# Antibody variants against a Gordonia cold shock domain-containing protein

Target, a cold shock domain-containing protein from Gordonia: MPSTVGTVRVWHSEDGWGVLDSEATPGGAWAHFSEVVGDGFRSLTPGQEVEFEYEERAVDEYPYRANNIRGR

Starting Fv, with heavy (HC) and light (LC) chains each numbered sequentially: VH: QITLKESGPTLVKPTQTLTLTCTVSGFNVEFHDINWIRQPPGKALEWLGVIEFDGDKYYNAAFMSRLTITKDNSKNQVVLTMNNMDPVDTATYYCARSLMGRRTYALRYWGQGTLVTVSS VL: DIQMTQSPSSLSASVGDRVTITCKASQDISEAVAWYQQKPGKAPKLLIYDASTLATGVPDRFSGSGYGTDFTFTISSLQPEDIATYFCQQSLEYPLTFGQGTKLEIK

Computed backbone of the complex, before any changes:
Amino acid sequence: MPSTVGTVRVWHSEDGWGVLDSEATPGGAWAHFSEVVGDGFRSLTPGQEVEFEYEERAVDEYPYRANNIRGR
Amino acid sequence: QITLKESGPTLVKPTQTLTLTCTVSGFNVEFHDINWIRQPPGKALEWLGVIEFDGDKYYNAAFMSRLTITKDNSKNQVVLTMNNMDPVDTATYYCARSLMGRRTYALRYWGQGTLVTVSS
Amino acid sequence: DIQMTQSPSSLSASVGDRVTITCKASQDISEAVAWYQQKPGKAPKLLIYDASTLATGVPDRFSGSGYGTDFTFTISSLQPEDIATYFCQQSLEYPLTFGQGTKLEIK
């Protein structure tokens, strides 16, 4: 699965999902909290730089789905 | 708009099996945890169990021998089955969605509830 | 299982009063407590989670505090629409468990 570096567009902390932006994922990559690597509270912050794997698998209006998301 | 709605029978005879369906809209049950909670008239809330986004299930030990929670992601539905109903099981039954992405399990969105009466 | 003991069981106050309700957990739950409002015939509504975090859309007259075993829920200036029963919940681990509730009435 290809990987890229991007930034967090939005994070819905009560709902456990958000959208990541990168040049490799035009339109956005949908991100579920369970894909955030780490123990404990799995959350991201808008503007945070992230590395993530992606697949072309739309969720709602977002053409990509992010996997194995790591904060940088 | 996020909604949850419980549906099923309102009257059940002792020993019968209760089946309740929680139908959700405004989100995909595939990505969220759905809990079942009941409230006997005038009494405290009792947590029955949960089906988590990934399909893992956890039941309150007090009810575990007669509970099953399943879901159908394509229908956006979660189903509670409770065997061997007794008059003490008379309660309003709720489905509720947990907060996500946290190590803690507050219940953010609730259905309106459905009263189930168990009597002969 | 973690038991939540809530006090008082009922409470009567006037509009504008500061109202305080307490919960005690049977073991250390850090900040893992939530508070709910339940009006007659309605489902509970989440007000506070993680002891002090206000849920989205909840008025700021509601607040919570505490850590460990002792938790406090406060309404800073009681409004007529705050007539309800209020519940605490430990949110640390399954089975989720609730306090027995505090019935709040307006004088």

All structures and mutation effects here are computed predictions, not measurements.

## HC R97→K

Problem: The starting design is the current lead. Its HC R97, in CDR-H3, forms a salt bridge with target D15. Does R97→K do anything to predicted binding?

Solution: Not really; it looks neutral, and the lead keeps arginine. Lysine also pairs with target D15, so retaining the positive charge appears sufficient in this background.

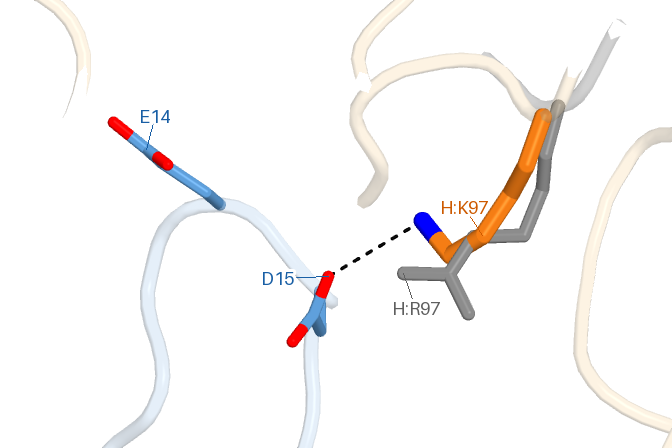
HC R97→K beside target E14 and D15, with the old side chain gray, the new one orange and target residues blue. Throughout, dashed lines are the polar contacts of just the one model drawn; the discussion ignores those that don't recur across predictions.

## HC L99→F

Problem: HC L99, in CDR-H3, rests against target E14. Rate L99→F for predicted binding: helps, hurts, or neutral?

Solution: It hurts badly, and leucine stays. The variant has no reliable modelled placement, so its contacts cannot be read. The larger, rigid ring may not fit where leucine does.

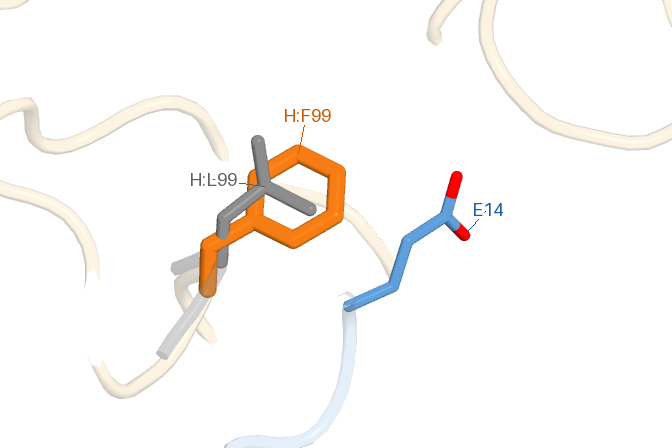
HC L99→F beside target E14.

## HC F53→E

Problem: HC F53, in CDR-H2, lies against target H32, F33 and S34. State whether F53→E is expected to be favourable or unfavourable for binding.

Solution: Strongly unfavourable, and the lead is unchanged. No dependable bound arrangement emerges. Glutamate probably suits this largely aromatic patch poorly, since it offers no ring and its charge is costly to bury.

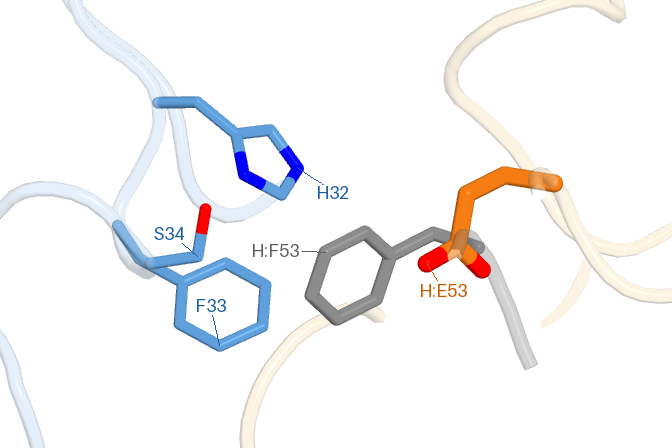
HC F53→E with target H32, F33 and S34.

## HC G101→F

Problem: HC G101, in CDR-H3, only grazes target F33, F41 and R42. How does G101→F affect the predicted thermodynamic favourability of binding?

Solution: It drops sharply, so glycine remains. The modelled complex is too uncertain to show why. The loop may need glycine's flexibility or lack room for a ring.

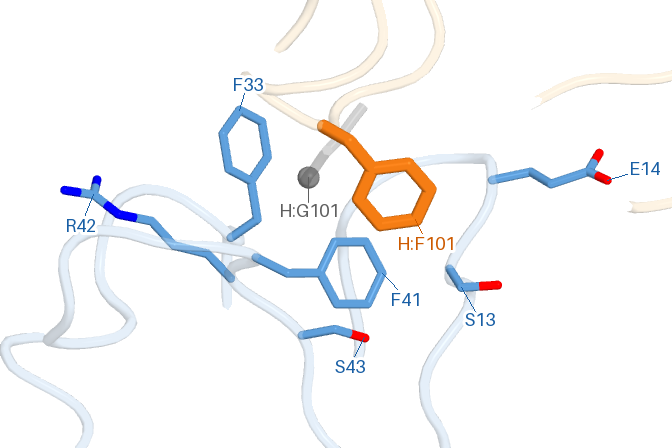
HC G101→F with target S13, E14, F33, F41, R42 and S43.

## HC N28→Y

Problem: HC N28, in CDR-H1, makes no consistent contact with the target. How does the N28→Y variant compare with the current lead in predicted affinity?

Solution: It far outperforms the lead and replaces it. Tyrosine meets target loop residues V59 and D60 and hydrogen-bonds to D60, while HC E30 gains a salt bridge with target R57. The longer side chain probably spans a gap that asparagine cannot, bringing both a packing surface and a hydroxyl to this loop.

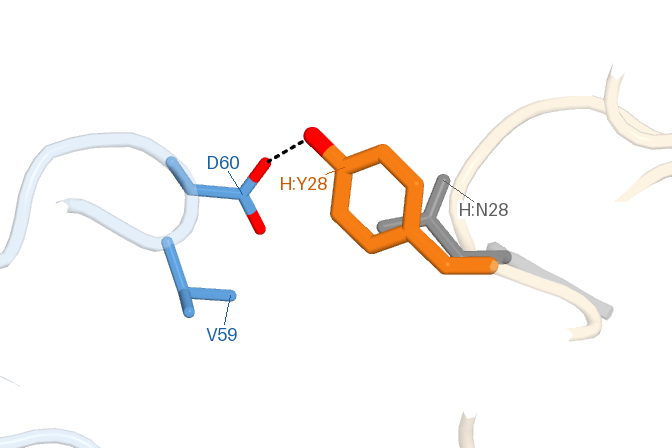
HC N28→Y beside target V59 and D60.

## LC S91→G

Problem: LC S91, in CDR-L3, has no lasting contact with the target. Does S91→G change predicted binding at all?

Solution: Yes, it strengthens predicted binding and joins HC Y28 in the lead. Glycine has no lasting target contact either, so contacts do not explain the gain. An indirect effect on how neighbouring loops settle is possible.

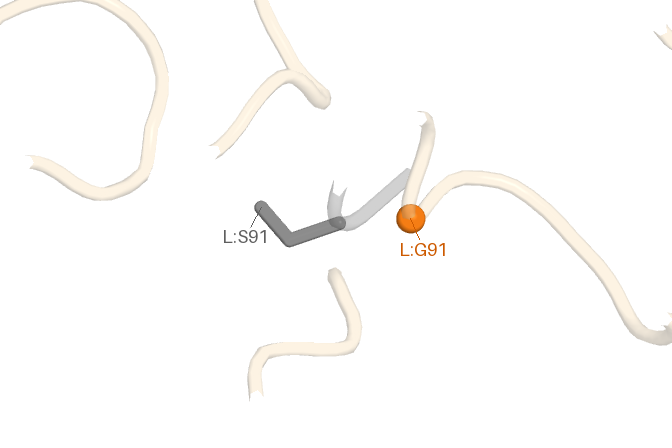
LC S91→G, with no target residue near enough to be drawn.

## HC R102→L

Problem: HC R102, in CDR-H3, leans on target F41. Rate R102→L for modelled binding: helps, hurts, or neutral?

Solution: It hurts, and arginine is kept. Leucine still touches target F41, leaving the cause unclear. Arginine's flat, charged end may suit an aromatic neighbour better than a branched hydrocarbon does.

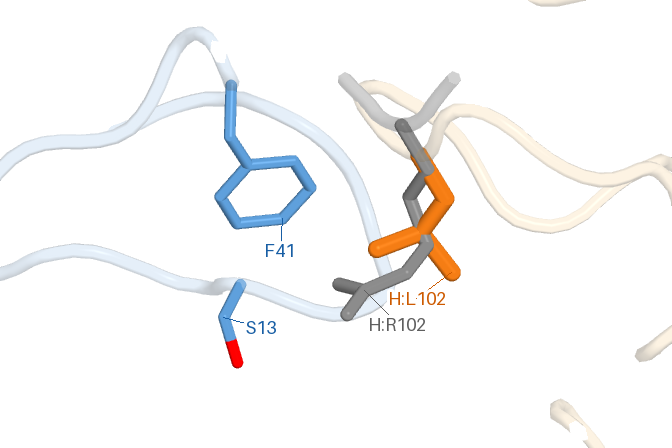
HC R102→L with target S13 and F41.

## HC F31→G

Problem: HC F31, in CDR-H1, nestles against target W30, H32, V59 and R65, and its backbone hydrogen-bonds to target H32. State whether F31→G is favourable or unfavourable for predicted binding.

Solution: Very unfavourable, so the lead retains phenylalanine. The variant cannot be placed on the target with confidence. Removing the ring probably sacrifices important packing against the target's strands, and glycine may also loosen the loop.

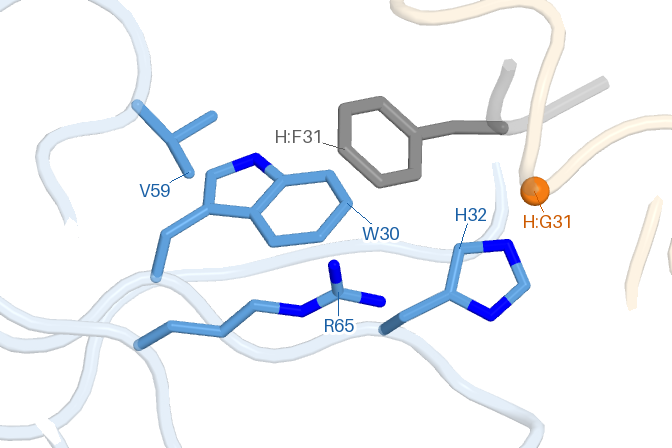
HC F31→G among target W30, H32, V59 and R65.

## HC H32→F

Problem: HC H32, in CDR-H1, sits against target D15. What does H32→F do to the computed favourability of binding?

Solution: It goes up, and this variant becomes the current lead. Phenylalanine keeps the contact with target D15 and also reaches target W17, while HC R103 now meets target F41. A more hydrophobic ring beside the tryptophan plausibly accounts for the gain.

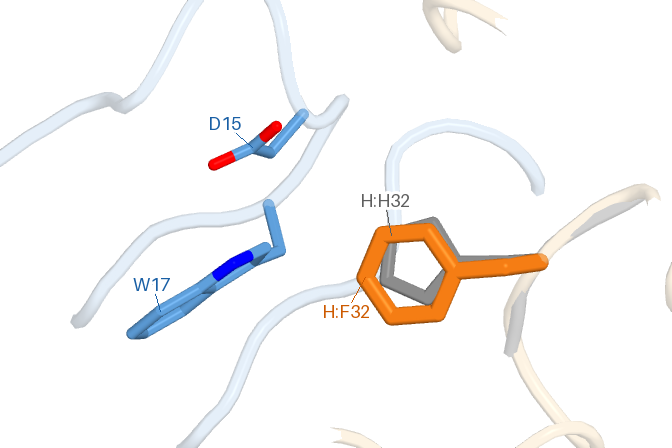
HC H32→F beside target D15 and W17.

## HC G101→F in a new background

Problem: The current lead carries HC N28→Y + HC H32→F + LC S91→G, and its HC G101 just brushes target F33 and F41. How does a G101→F variant compare with it in predicted affinity?

Solution: It falls far short and is set aside. This time the ring is seen against target F33, G40, F41 and R42. Added contact need not be an improvement: accommodating the ring may strain CDR-H3.

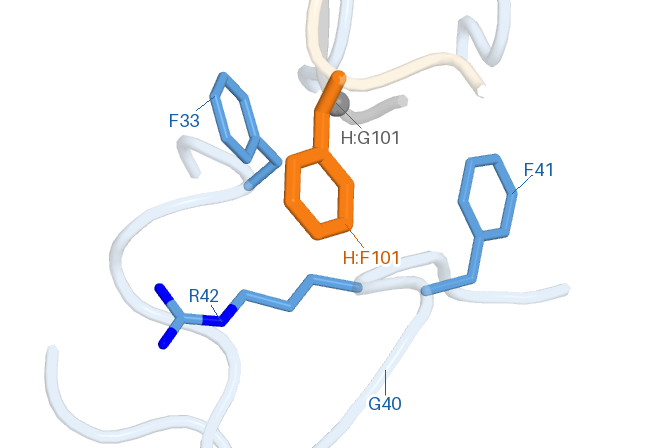
HC G101→F with target F33, G40, F41 and R42.

## HC R103→E

Problem: HC R103, in CDR-H3, lies against target F41. Does reversing its charge with R103→E do anything to predicted binding?

Solution: Not really, and the lead stays as it is. Glutamate rests on target G40 instead. This suggests that neither the positive charge here nor this residue's contact with target F41 is essential.

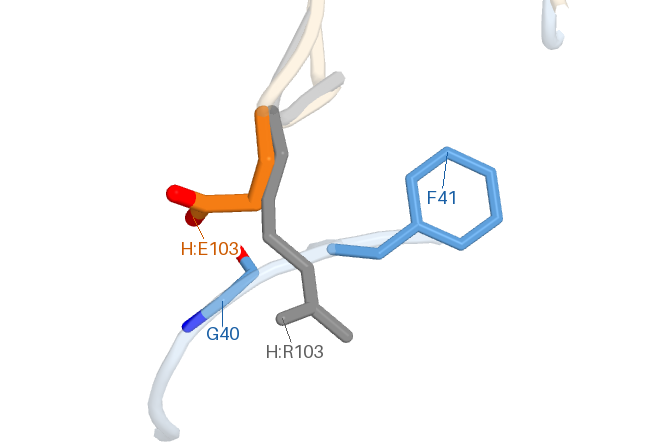
HC R103→E beside target G40 and F41.

## HC F53→Y

Problem: In the current lead, HC F53 still covers target H32, F33 and S34. Rate F53→Y for predicted binding: helps, hurts, or neutral?

Solution: Neutral, so phenylalanine is retained. Tyrosine covers the same residues, although HC R103 loses touch with target F41. Set beside the glutamate result, this suggests that the patch needs an aromatic ring and tolerates an added hydroxyl.

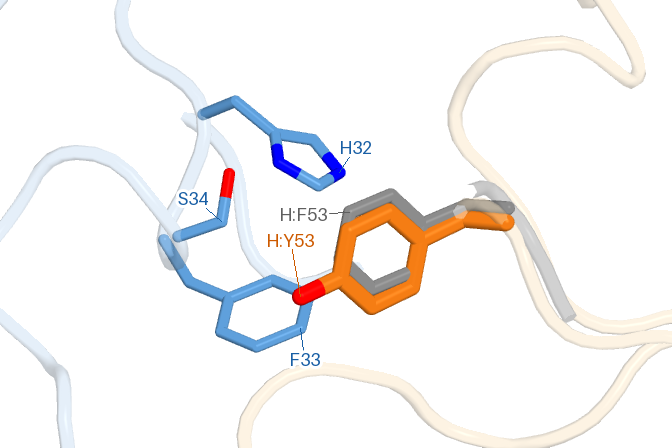
HC F53→Y with target H32, F33 and S34.

## HC R97→K in a new background

Problem: HC R97 remains paired with target D15 in the current lead. State whether R97→K is predicted to be favourable or unfavourable for binding here.

Solution: Strongly unfavourable, and arginine stays. Lysine still forms the salt bridge, so the contacts do not explain why a formerly neutral mutation now costs so much. This lead may depend more on arginine's exact reach and geometry. Tolerance in one background does not guarantee it in another.

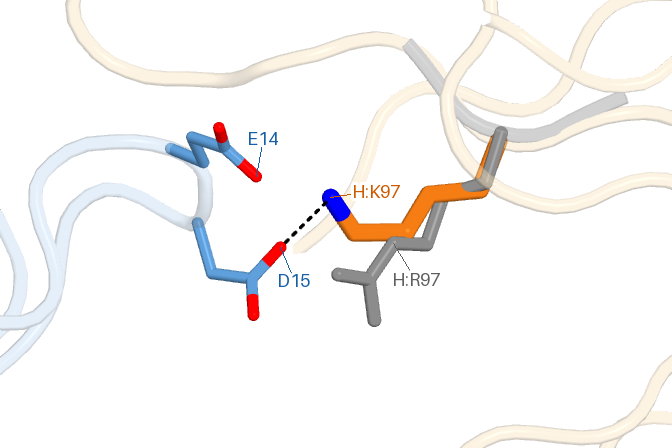
HC R97→K beside target E14 and D15.

## HC F31→R

Problem: HC F31 now rests on target W30, H32 and R65, with its backbone hydrogen bond to target H32. How is the predicted favourability of binding affected by F31→R?

Solution: It goes down, and the lead is unchanged. Arginine trades those contacts for a salt bridge with target D60. HC Y28 loses its hydrogen bond to that aspartate, and HC F32 loses contact with target W17. As with glycine, losing the ring seems costly, and the new charge pair apparently cannot compensate.

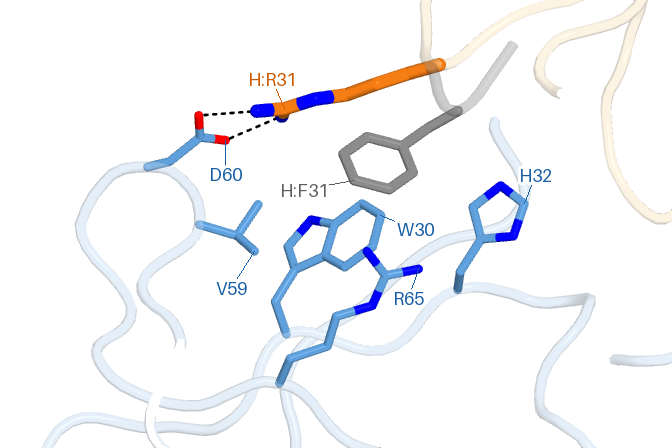
HC F31→R among target W30, H32, V59, D60 and R65.

## HC G101→Y

Problem: HC G101 makes only glancing contact with target F33 and F41. How does the G101→Y variant measure up to the current lead in expected affinity?

Solution: It falls far below the lead and is not kept. Tyrosine merely skims target S13 and E14, while HC Y28 picks up contact with target V59. Like phenylalanine, this ring is probably hard for CDR-H3 to accommodate.

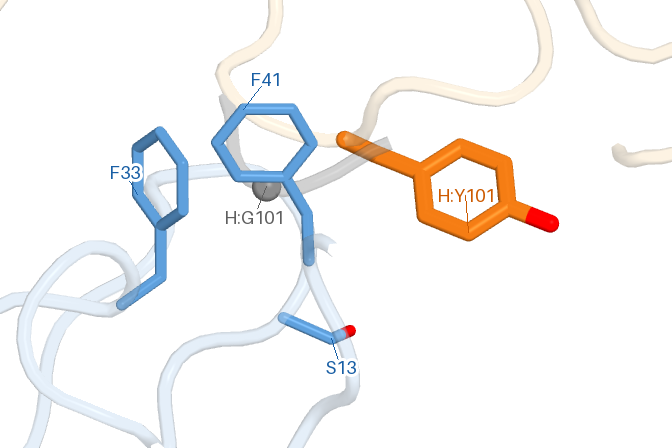
HC G101→Y with target S13, F33 and F41.

## HC G101→N

Problem: G101→N puts a small polar side chain where HC G101 lightly touches target F33 and F41. Does it alter predicted binding?

Solution: Yes, it weakens predicted binding, though less than the aromatic replacements do, and glycine stays. Asparagine contacts target F33 and R42 and hydrogen-bonds to the R42 backbone. HC Y28 also meets target V59, and HC E30 gains a salt bridge with target R65. These additions do not explain a loss; a cost in loop conformation may outweigh them.

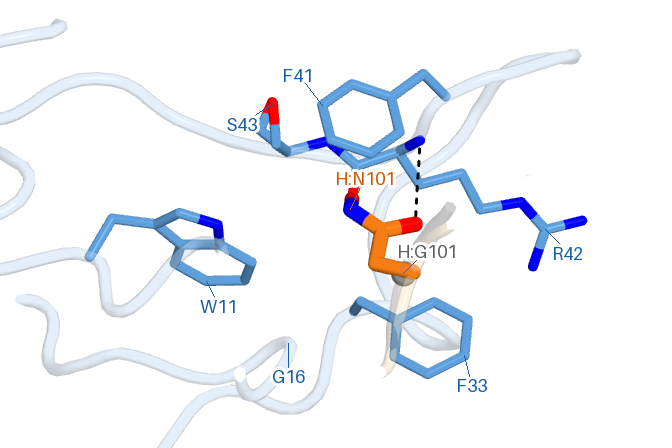
HC G101→N with target W11, G16, F33, F41, R42 and S43.

## HC G101→M

Problem: HC G101 sits at the fringe of target F33 and F41, and methionine offers a flexible hydrophobic chain. Rate G101→M for predicted binding: helps, hurts, or neutral?

Solution: It hurts greatly, and the lead keeps glycine. Methionine does reach target F41. Since aromatic, polar and flexible replacements all lose, the position likely relies on glycine's small size or backbone freedom.

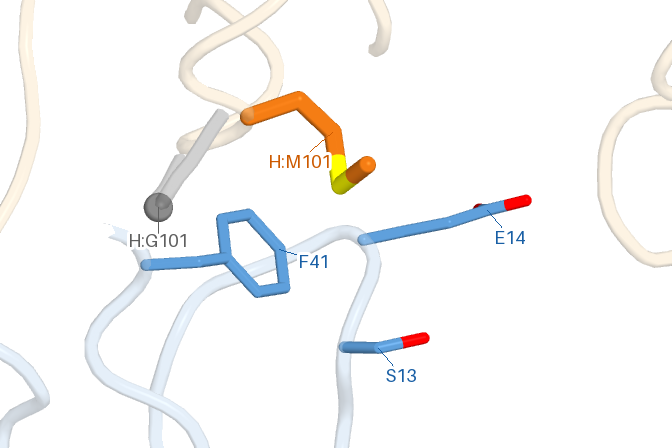
HC G101→M with target S13, E14 and F41, the old binder overlaid on the new pose.

## What this target wants from a binder

The best design overall carries HC N28→Y + HC H32→F + LC S91→G. It is predicted to bind far better than the start, with a confidently modelled interface.

Its sequence: VH: QITLKESGPTLVKPTQTLTLTCTVSGFYVEFFDINWIRQPPGKALEWLGVIEFDGDKYYNAAFMSRLTITKDNSKNQVVLTMNNMDPVDTATYYCARSLMGRRTYALRYWGQGTLVTVSS VL: DIQMTQSPSSLSASVGDRVTITCKASQDISEAVAWYQQKPGKAPKLLIYDASTLATGVPDRFSGSGYGTDFTFTISSLQPEDIATYFCQQGLEYPLTFGQGTKLEIK

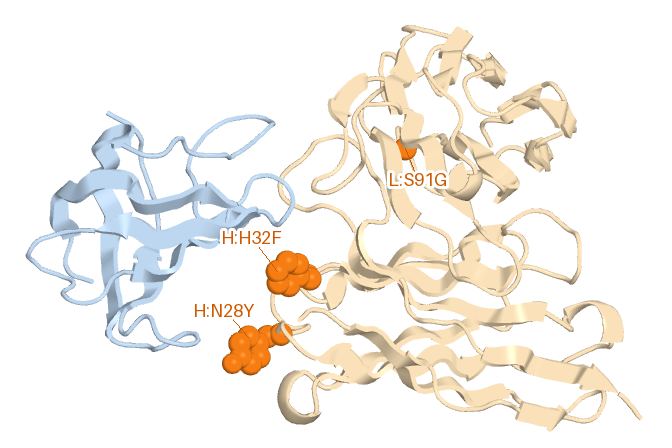
The whole final complex, with the target pale blue, the binder pale orange and side chains that differ from the start as orange spheres.

The predictions favour aromatic side chains in CDR-H1 and CDR-H2. HC F31 lies on target strand residues W30, H32 and R65, HC F32 meets target D15 and W17, and HC Y28 hydrogen-bonds to target D60. Either phenylalanine or tyrosine serves at HC 53, against target H32, F33 and S34.

The favoured design also supplies charged and polar partners for the target's acidic loop. Target D15 pairs with HC R97, where arginine is the safer choice. Target E14 pairs with HC R108, hydrogen-bonds to LC Y49, LC T56 and the HC M100 backbone, and rests against HC L99. Elsewhere, HC E30 pairs with target R57. Of these binder positions, only HC 97 and 99 are tested by mutation.

Glycine is preferred at HC 101 and over serine at LC 91, despite little or no target contact. Arginine beats leucine at HC 102, while HC 103 accepts arginine or glutamate. The predictions argue against removing the ring at HC 31 or 53, putting phenylalanine at HC 99, or adding a side chain at HC 101, even one that makes new contacts.